# Designing a nanobody against the GspS pilot lipoprotein

The site on GspS, the type II secretion system pilot lipoprotein of Yersinia enterocolitica, mixes greasy and charged surface. Its helices expose leucines and aromatic rings among lysines and arginines, so a binder faces the problem of burying hydrocarbon without stranding charged groups away from water. All structures and binding effects here are computed, not measured.

Target sequence: MSIKLYLRPCVMGFVCIWLLTACQQRLNYPQPDDGIQMKQLSALVAGSQYLKQDCNRSGIPEDKVLIETALYLAKNRGWSVGNNEYNQLNNKSHERYKALVQAESAHMQKCAQLEKLVSPFLDEAKRNNNKL

Starting nanobody (VHH): EVQLVESGGGLVQPGGSLRLSCAASGYTSSISGYGWYRQAPGKGREFVAAIDFLGETSYADSVKGRFTISRDNSKNTVYLQMNSLRAEDTAVYYCAALSFDRSGKDYWGQGTQVTVSS

This is the structural model for those sequences.
Amino acid sequence: MSIKLYLRPCVMGFVCIWLLTACQQRLNYPQPDDGIQMKQLSALVAGSQYLKQDCNRSGIPEDKVLIETALYLAKNRGWSVGNNEYNQLNNKSHERYKALVQAESAHMQKCAQLEKLVSPFLDEAKRNNNKL
Amino acid sequence: EVQLVESGGGLVQPGGSLRLSCAASGYTSSISGYGWYRQAPGKGREFVAAIDFLGETSYADSVKGRFTISRDNSKNTVYLQMNSLRAEDTAVYYCAALSFDRSGKDYWGQGTQVTVSS
């Protein structure tokens, strides 16, 4: 074995150690479980539906686009909920939308709060709508 | 960027109570929900409780009826009230926040130790 082979593994070993450390940091971030995923996605869709139907906000895509965008974002994060969950998300979102309408909280404050909370999601939904 | 800071962990006797807090700072308007996770020694991180921005909660079966998640939107703070604590609840408890923008980032705190021991 040549001395060059040992020096190369040592140098590559330092670089690999640094790269492996970075990979370990990424791999140590666990994914949310299915219960969090469905509730988070349905909250985004239901809040957007309320803005469209009850706050008269223009430019909000149709429900199909909202649901597809939520599932797309979930798949990008590696969430298992994004596979074949369209009907479950649609049903949960409508259930939660009805609860928003029935709640006796201040309507104008609810519209302003939802606009802020769903804005990043709506930006992505509008982009998705323009592709189709 | 969102920063999450947990507090309220400590040593407690079986049957006792603790309240954990998670304070969020930075661009918190993009957060769609919060969760609590825990990791016992030699085990993987497991789900404990979650709350979304519409207020709906969920719980792991092992903590239902003993733990309560809540939030104070004016303080950007999430709480976990833990009652009737057991030895098996001993773990590092982590706060997590989810943002559904193009970045796809999840945010995690550093964790707070909870030890249930006589």

Numbering is sequential along each chain, not by an antibody scheme. Every mutation is in the binder, and each trial is built on and compared with the template, the best design so far.

At the outset, CDR2 lies across target A43 and R96, CDR3 sits against target R77 and W79, and the framework meets target Y29, P30 and I36.

## CDR2 and the K39 side of the site

Trial 1 makes A50→L in CDR2, where the alanine only grazes target I36. Predicted affinity is essentially unchanged, and the template stays. The leucine reaches target Q40, but covering a little of this polar side chain apparently gains nothing overall.

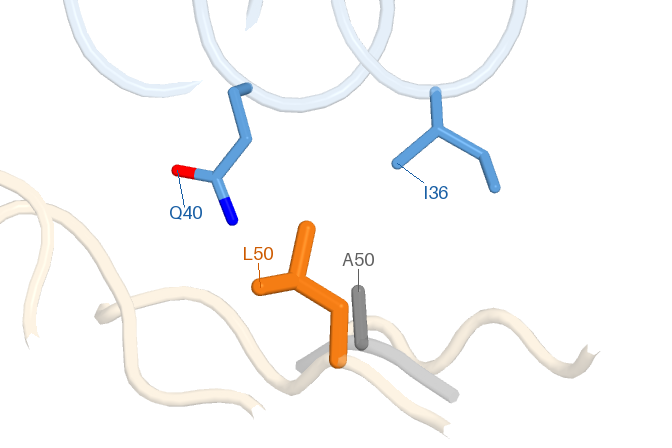
A50→L beside target I36 and Q40, with the old side chain in gray, the new one in orange and target residues in blue. Only one of the repeated predictions is pictured each time, with dashes for its possible hydrogen bonds; the text counts only contacts that most of the models share.

Trial 2 combines A50→H, E56→I and S99→P. A50 grazes target I36, E56 forms salt bridges with target K92 and R96 while touching K39, and the backbone of S99 hydrogen-bonds to target R77. The design scores below the template and is dropped. The histidine rests on target I36, but the isoleucine keeps only a nonionic contact with R96, and the proline loses the bond to R77. Lost polar contacts or proline's constraint on CDR3 could be responsible; the three mutations cannot be separated.

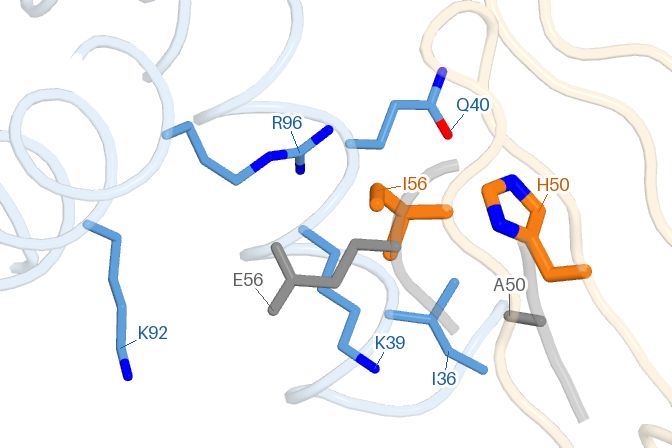
E56→I and A50→H with target I36, K39, Q40, K92 and R96.

Trial 3 pairs E56→I with L98→I and D106→V. Besides the E56 salt bridges, this involves the contacts of L98 with target Q40 and W79 and the salt bridge from D106 to target R77. Predicted affinity falls sharply, and the set is discarded. No reliable complex emerges, so there are no new contacts to read. Removing acids from two basic patches at once is a plausible cause.

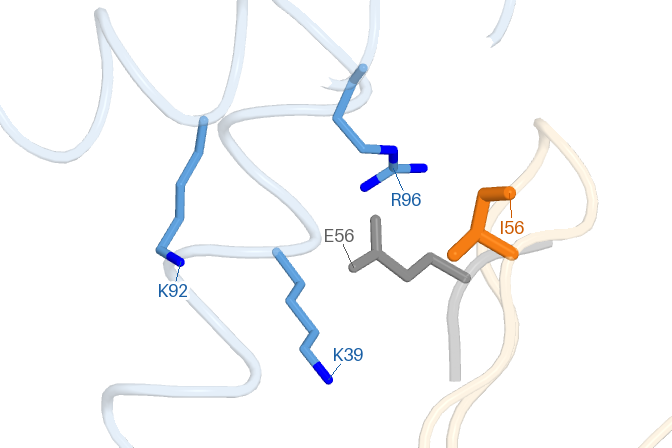
E56→I with target K39, K92 and R96.

In trial 4, T57→N replaces a CDR2 threonine that brushes target K39. The result scores level with the template, which is retained. The backbone of N57 and the neighboring S58 both gain hydrogen bonds to that lysine. Such bonds may do little more than replace those the lysine makes with water.

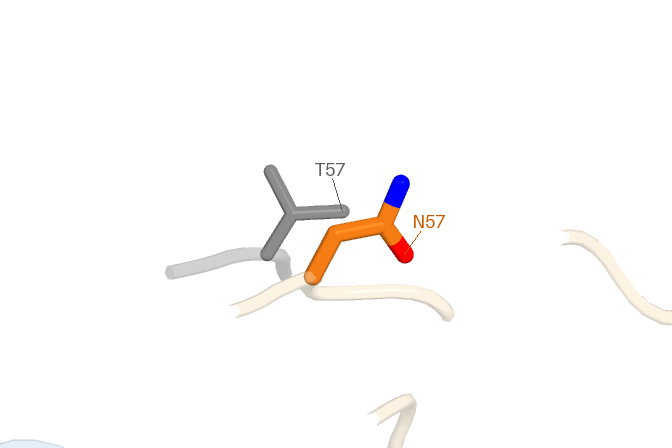
T57→N, with no target residue close enough to be drawn.

## CDR1 and CDR2 around target Q40 and A43

Trial 5 shortens a CDR1 side chain with I31→V, at a position in marginal contact with target L117. The modelled interface holds steady, and I31 stays. Valine makes the same faint contact, suggesting that the extra carbon contributes little.

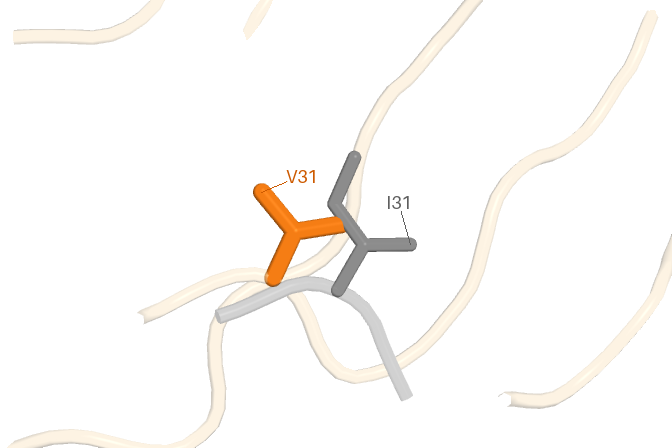
I31→V, with no target residue near enough to appear.

Trial 6 introduces G33→F in CDR1, where the glycine hardly reaches target Q40. Predicted affinity rises, and this design becomes the template. The ring lies against target Q40, and binder F100 gains a contact with target A74. The phenylalanine probably fills space that glycine leaves empty and may help seat CDR3. Since leucine at position 50 also reaches Q40 without benefit, the placement of the bulk seems to matter.

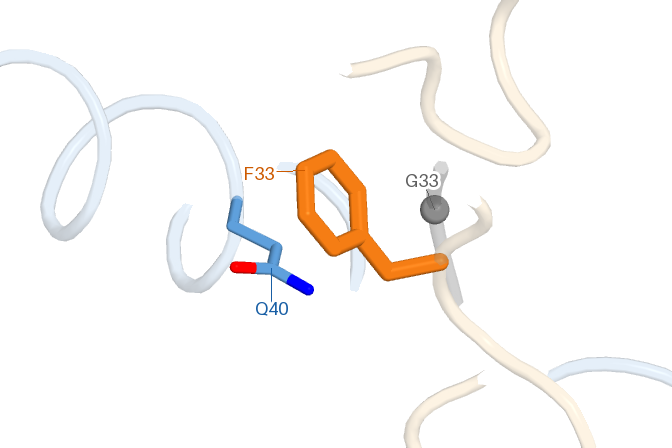
G33→F next to target Q40.

Trial 7 brings L54→D, T57→D and D101→F. L54 lies against target A43, R96 and L100, T57 brushes target K39, and D101 touches target P120. This is a poorer predicted binder and is not kept. D54 forms a salt bridge with target R96 but gives up A43 and L100. The backbone of D57 bonds to target K39, and F101 still touches P120. Binder F53 also loses target L44. The added salt bridge may not repay the lost hydrophobic cover, though no mutation is tested alone.

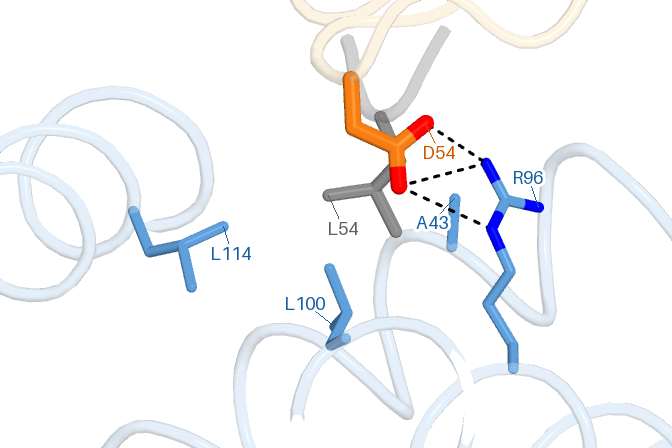
L54→D among target A43, R96, L100 and L114.

Trial 8 tests D52→S alone. The aspartate sits on target A43 and forms a salt bridge with target R96. The modelled interface deteriorates, so D52 remains. Serine loses the salt bridge and scarcely reaches A43, while the backbone of binder G104 loses its bond to target R77. Position 52 appears to need a side chain with both the reach and the charge to meet R96.

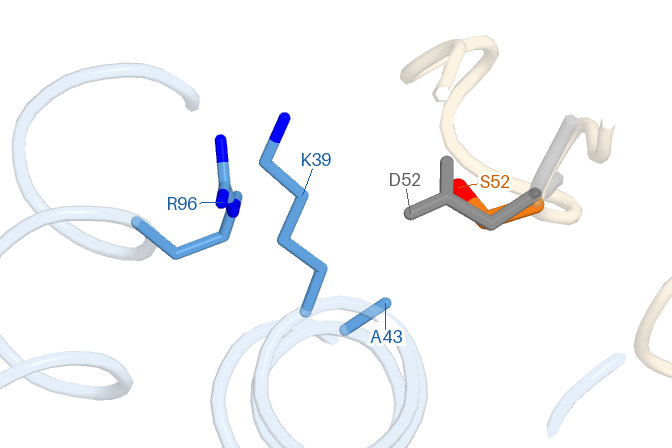
D52→S with target K39, A43 and R96.

Trial 9 makes F33→S and S99→G, removing the ring from target Q40 and the side chain from a residue whose backbone bonds to target R77. The pair scores below the template and is set aside. G99 preserves the backbone bond, whereas S33 is barely within reach of Q40. Losing the ring is the likelier cause given trial 6, although glycine may also loosen CDR3.

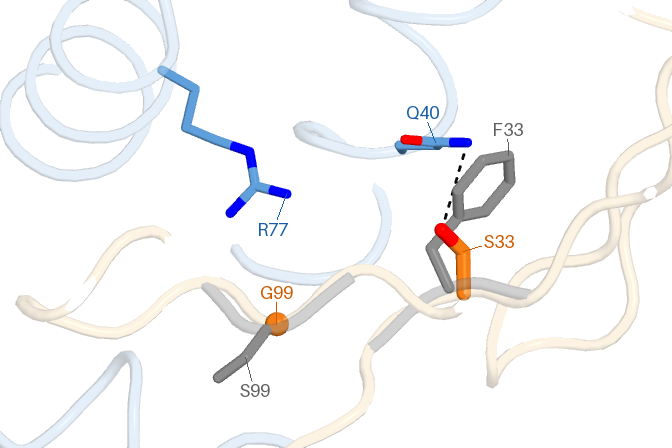
F33→S and S99→G with target Q40 and R77.

Trial 10 combines S30→T and F53→E. S30 skims target P120, and F53 covers a hydrophobic patch of target A43, L44, L114, L117 and V118. Predicted affinity falls, leaving the template in place. The threonine makes fuller contact with P120, but the glutamate retains only A43 and L117. A carboxylate is costly to pull out of water onto a nonpolar surface, which makes it the main suspect.

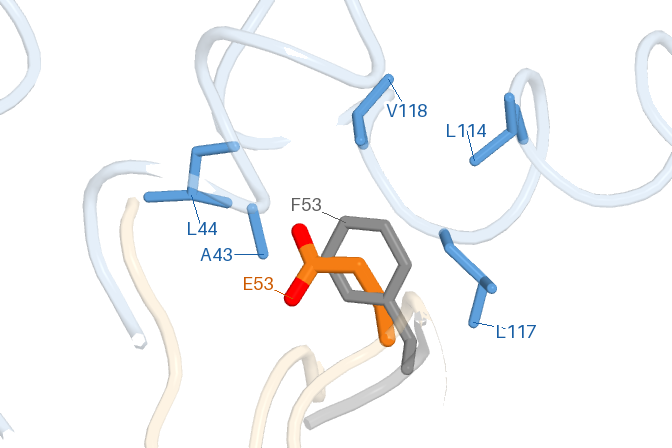
F53→E against target A43, L44, L114, L117 and V118.

## The hydrophobic patches and their charged borders

Trial 11 makes S32→Y, Y59→R and F100→V. S32 lightly touches target L44 and L117, and Y59 grazes target I36. F100 occupies a pocket lined by target L41, L44, L73, A74, R77 and W79. The result is a poorer predicted binder and goes no further. Y32 gains target Q40 and a hydrogen bond to R77, while R59 finds no stable partner. V100 keeps only L44 of the pocket and otherwise meets target P120 and F121. Valine is probably too short to replace the ring, and the tyrosine's new contacts do not rescue the combination.

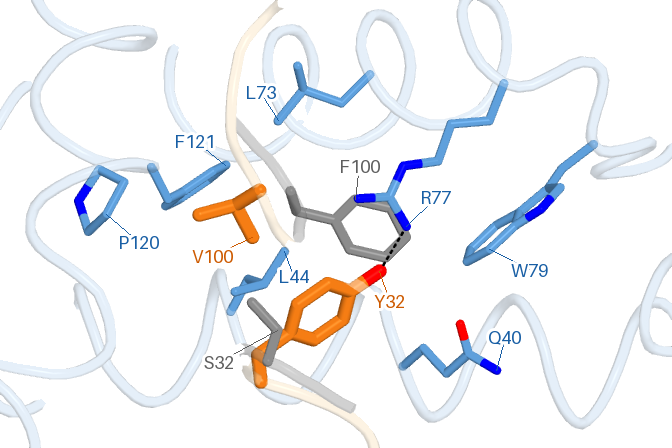
F100→V and S32→Y with target Q40, L44, L73, R77, W79, P120 and F121.

Trial 12 introduces S30→G, D52→N and E56→K. S30 skims target P120, while both acids pair with target R96 and E56 also pairs with K92. The design scores far below the template and is rejected. The complex is too uncertain to interpret in detail. Neutralizing one acid and reversing the other would be expected to turn attraction to this basic patch into repulsion.

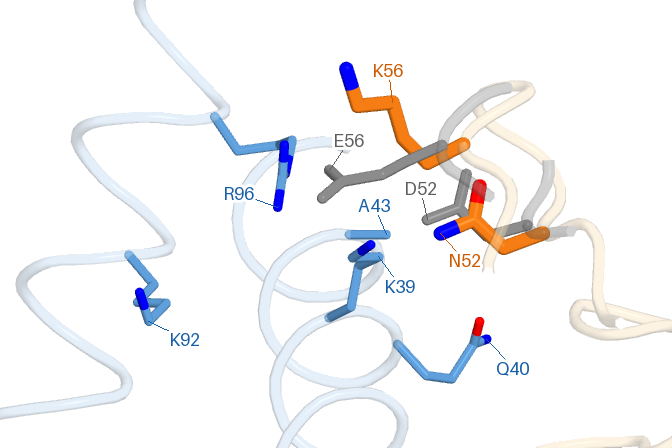
D52→N and E56→K with target K39, Q40, A43, K92 and R96.

Trial 13 makes three conservative changes, F53→Y, L98→I and F100→L. F53 covers the patch around target L117, L98 touches target R77 and W79 in this template, and F100 fills its pocket. The modelled interface deteriorates, and none is adopted. Y53 hydrogen-bonds to the backbone of target A43 but loses L44, and I98 loses W79. The leucine at binder position 100 reaches target Q40 but no longer L41, L73 or A74. Hydrophobicity alone seems insufficient here, with shape also counting, though the blame cannot be divided.

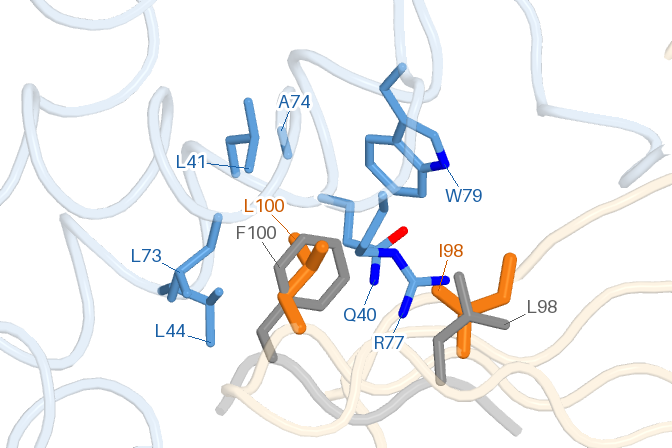
F100→L and L98→I with target Q40, L41, L44, L73, A74, R77 and W79.

Trial 14 combines F33→T, D52→W and K105→D. F33 rests on target Q40, D52 pairs with target R96, and K105 only grazes target R77. Predicted affinity falls steeply, and the template is unchanged. There is no dependable structure to explain why. The design does remove two side chains that single mutations support, and tryptophan may be too large for position 52.

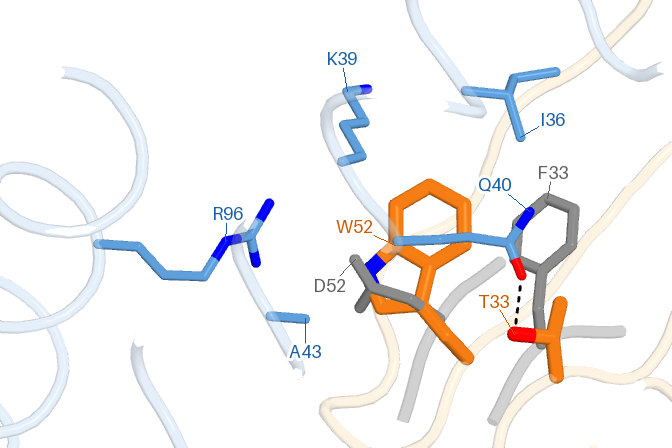
D52→W and F33→T with target I36, K39, Q40, A43 and R96.

## The loops along target R77, L117 and P120

Trial 15 makes S99→I and G104→P in CDR3, where both original residues hydrogen-bond to target R77 through their backbones. This is a better predicted binder, and it takes over as the template. Those bonds give way to contacts of I99 with target P120 and of P104 with target L73 and R77. Binder S30 also gains a hydrogen bond to the backbone of target K116. Added nonpolar contact and a stiffer loop are plausible reasons, but the credit belongs to the pair.

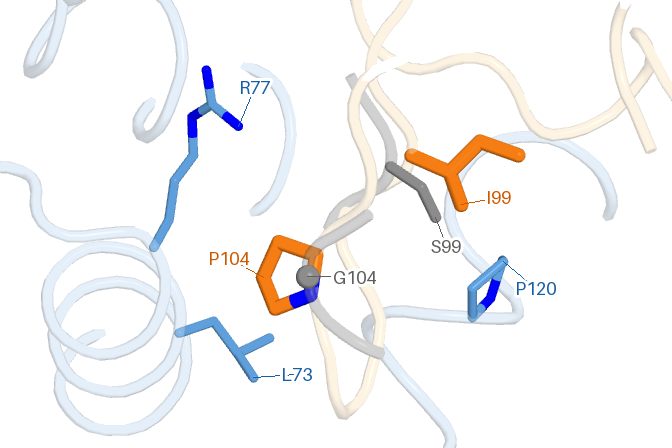
G104→P and S99→I with target L73, R77 and P120.

Trial 16 tests S29→G in CDR1, where the serine lies at the fringe of target K116 and L117. Predicted affinity hardly moves, so the template keeps S29. Glycine is just as peripheral. Elsewhere, the backbone of I99 gains a bond to target R77 and L98 loses target W79. The serine side chain appears dispensable.

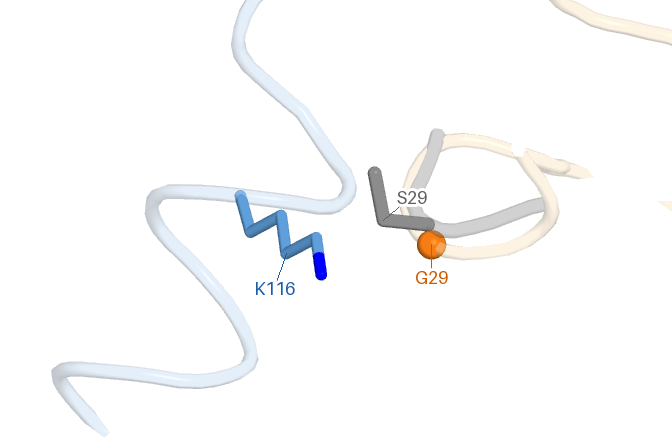
S29→G near target K116.

Trial 17 combines L54→P, F100→M and D106→Y. L54 touches target A43, R96 and L100, and D106 pairs with target R77. F100 fills its pocket and now shares a backbone hydrogen bond with target F121. The design scores below the template and is not carried forward. P54 keeps only target L100. M100 holds the backbone bond but loses target L41, A74 and W79, and Y106 trades the salt bridge for a hydrogen bond to the backbone of target P30. CDR3 gains backbone bonds to R77, which apparently cannot offset the lost packing and charge pairing.

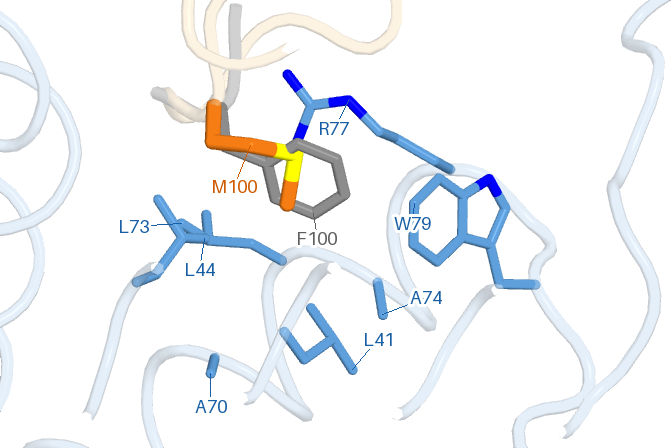
F100→M with target L41, L44, A70, L73, A74, R77 and W79.

Trial 18 makes S29→G, F53→I and E56→G. S29 borders target K116 and L117, F53 covers its hydrophobic patch, and E56 now forms salt bridges with target K39, K92 and R96. The modelled interface improves, and all three mutations enter the template. G29 has no lasting contact, I53 keeps target A43, L44 and L117 but loses L114 and V118, and G56 gives up the salt bridges. Elsewhere, framework Y37 bonds to the backbone of target P30, framework N73 meets target L117, and the backbone of I99 bonds to target R77.

The contacts at the mutated positions do not explain the gain. A more compact, flexible CDR2 may let the whole nanobody settle closer. S29→G makes no difference alone, which points toward the CDR2 pair without separating its members. The E56 salt bridges are evidently not essential in this setting, so their loss alone is a doubtful explanation for earlier setbacks.

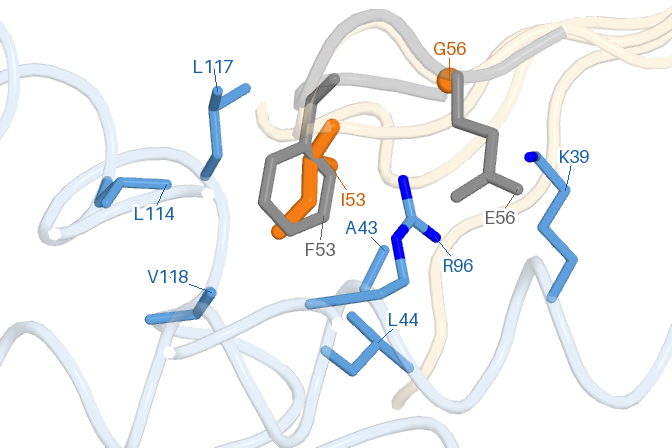
F53→I and E56→G with target K39, A43, L44, R96, L114, L117 and V118.

## What this target wants from a binder

The best design carries S29→G, G33→F, F53→I, E56→G, S99→I and G104→P. It is a far better predicted binder than the starting nanobody, and its interface is modelled with confidence.

Final sequence: EVQLVESGGGLVQPGGSLRLSCAASGYTGSISFYGWYRQAPGKGREFVAAIDILGGTSYADSVKGRFTISRDNSKNTVYLQMNSLRAEDTAVYYCAALIFDRSPKDYWGQGTQVTVSS

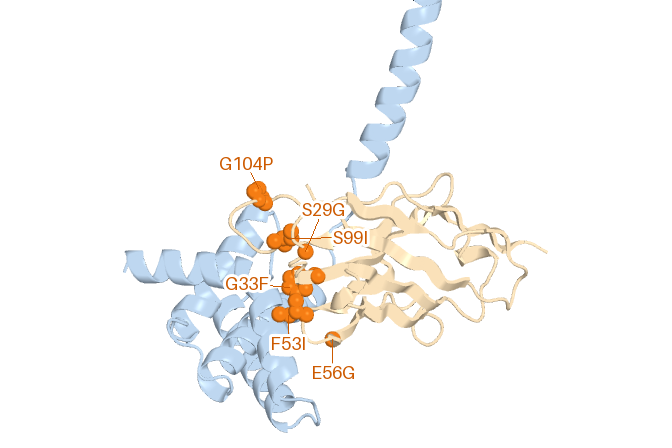
The final complex, with the target in pale blue, the binder in pale orange and the side chains that differ from the start as orange spheres.

The predictions favor hydrophobic side chains of the right shape at the center of the site. Binder F100 fills the pocket between target L41, L73 and W79, and every design with valine, leucine or methionine there scores lower, though always with other mutations present. F33, against target Q40 and L44, is the only mutation that raises predicted affinity when tested alone. Position 53 suits a nonpolar residue over target A43, L44 and L117, and it need not be aromatic. L54 and L98 complete the cover at target L100 and W79, while I99 and P104 are favored together in CDR3.

Among the acids, D52 opposite target R96 has the clearest support. D106 opposite target R77 also looks worth keeping, on weaker evidence, while position 56 can be glycine alongside I53. The changes tested alone at positions 29, 31, 50 and 57 make little difference.

The predictions argue against putting acids on the hydrophobic patches at positions 53 and 54, shrinking F33 or F100, and replacing D52. Lysine at position 56, facing the target's basic patch, is also suspect. An added hydrogen bond or salt bridge is not enough to recommend a mutation, especially when it comes at the cost of nonpolar packing.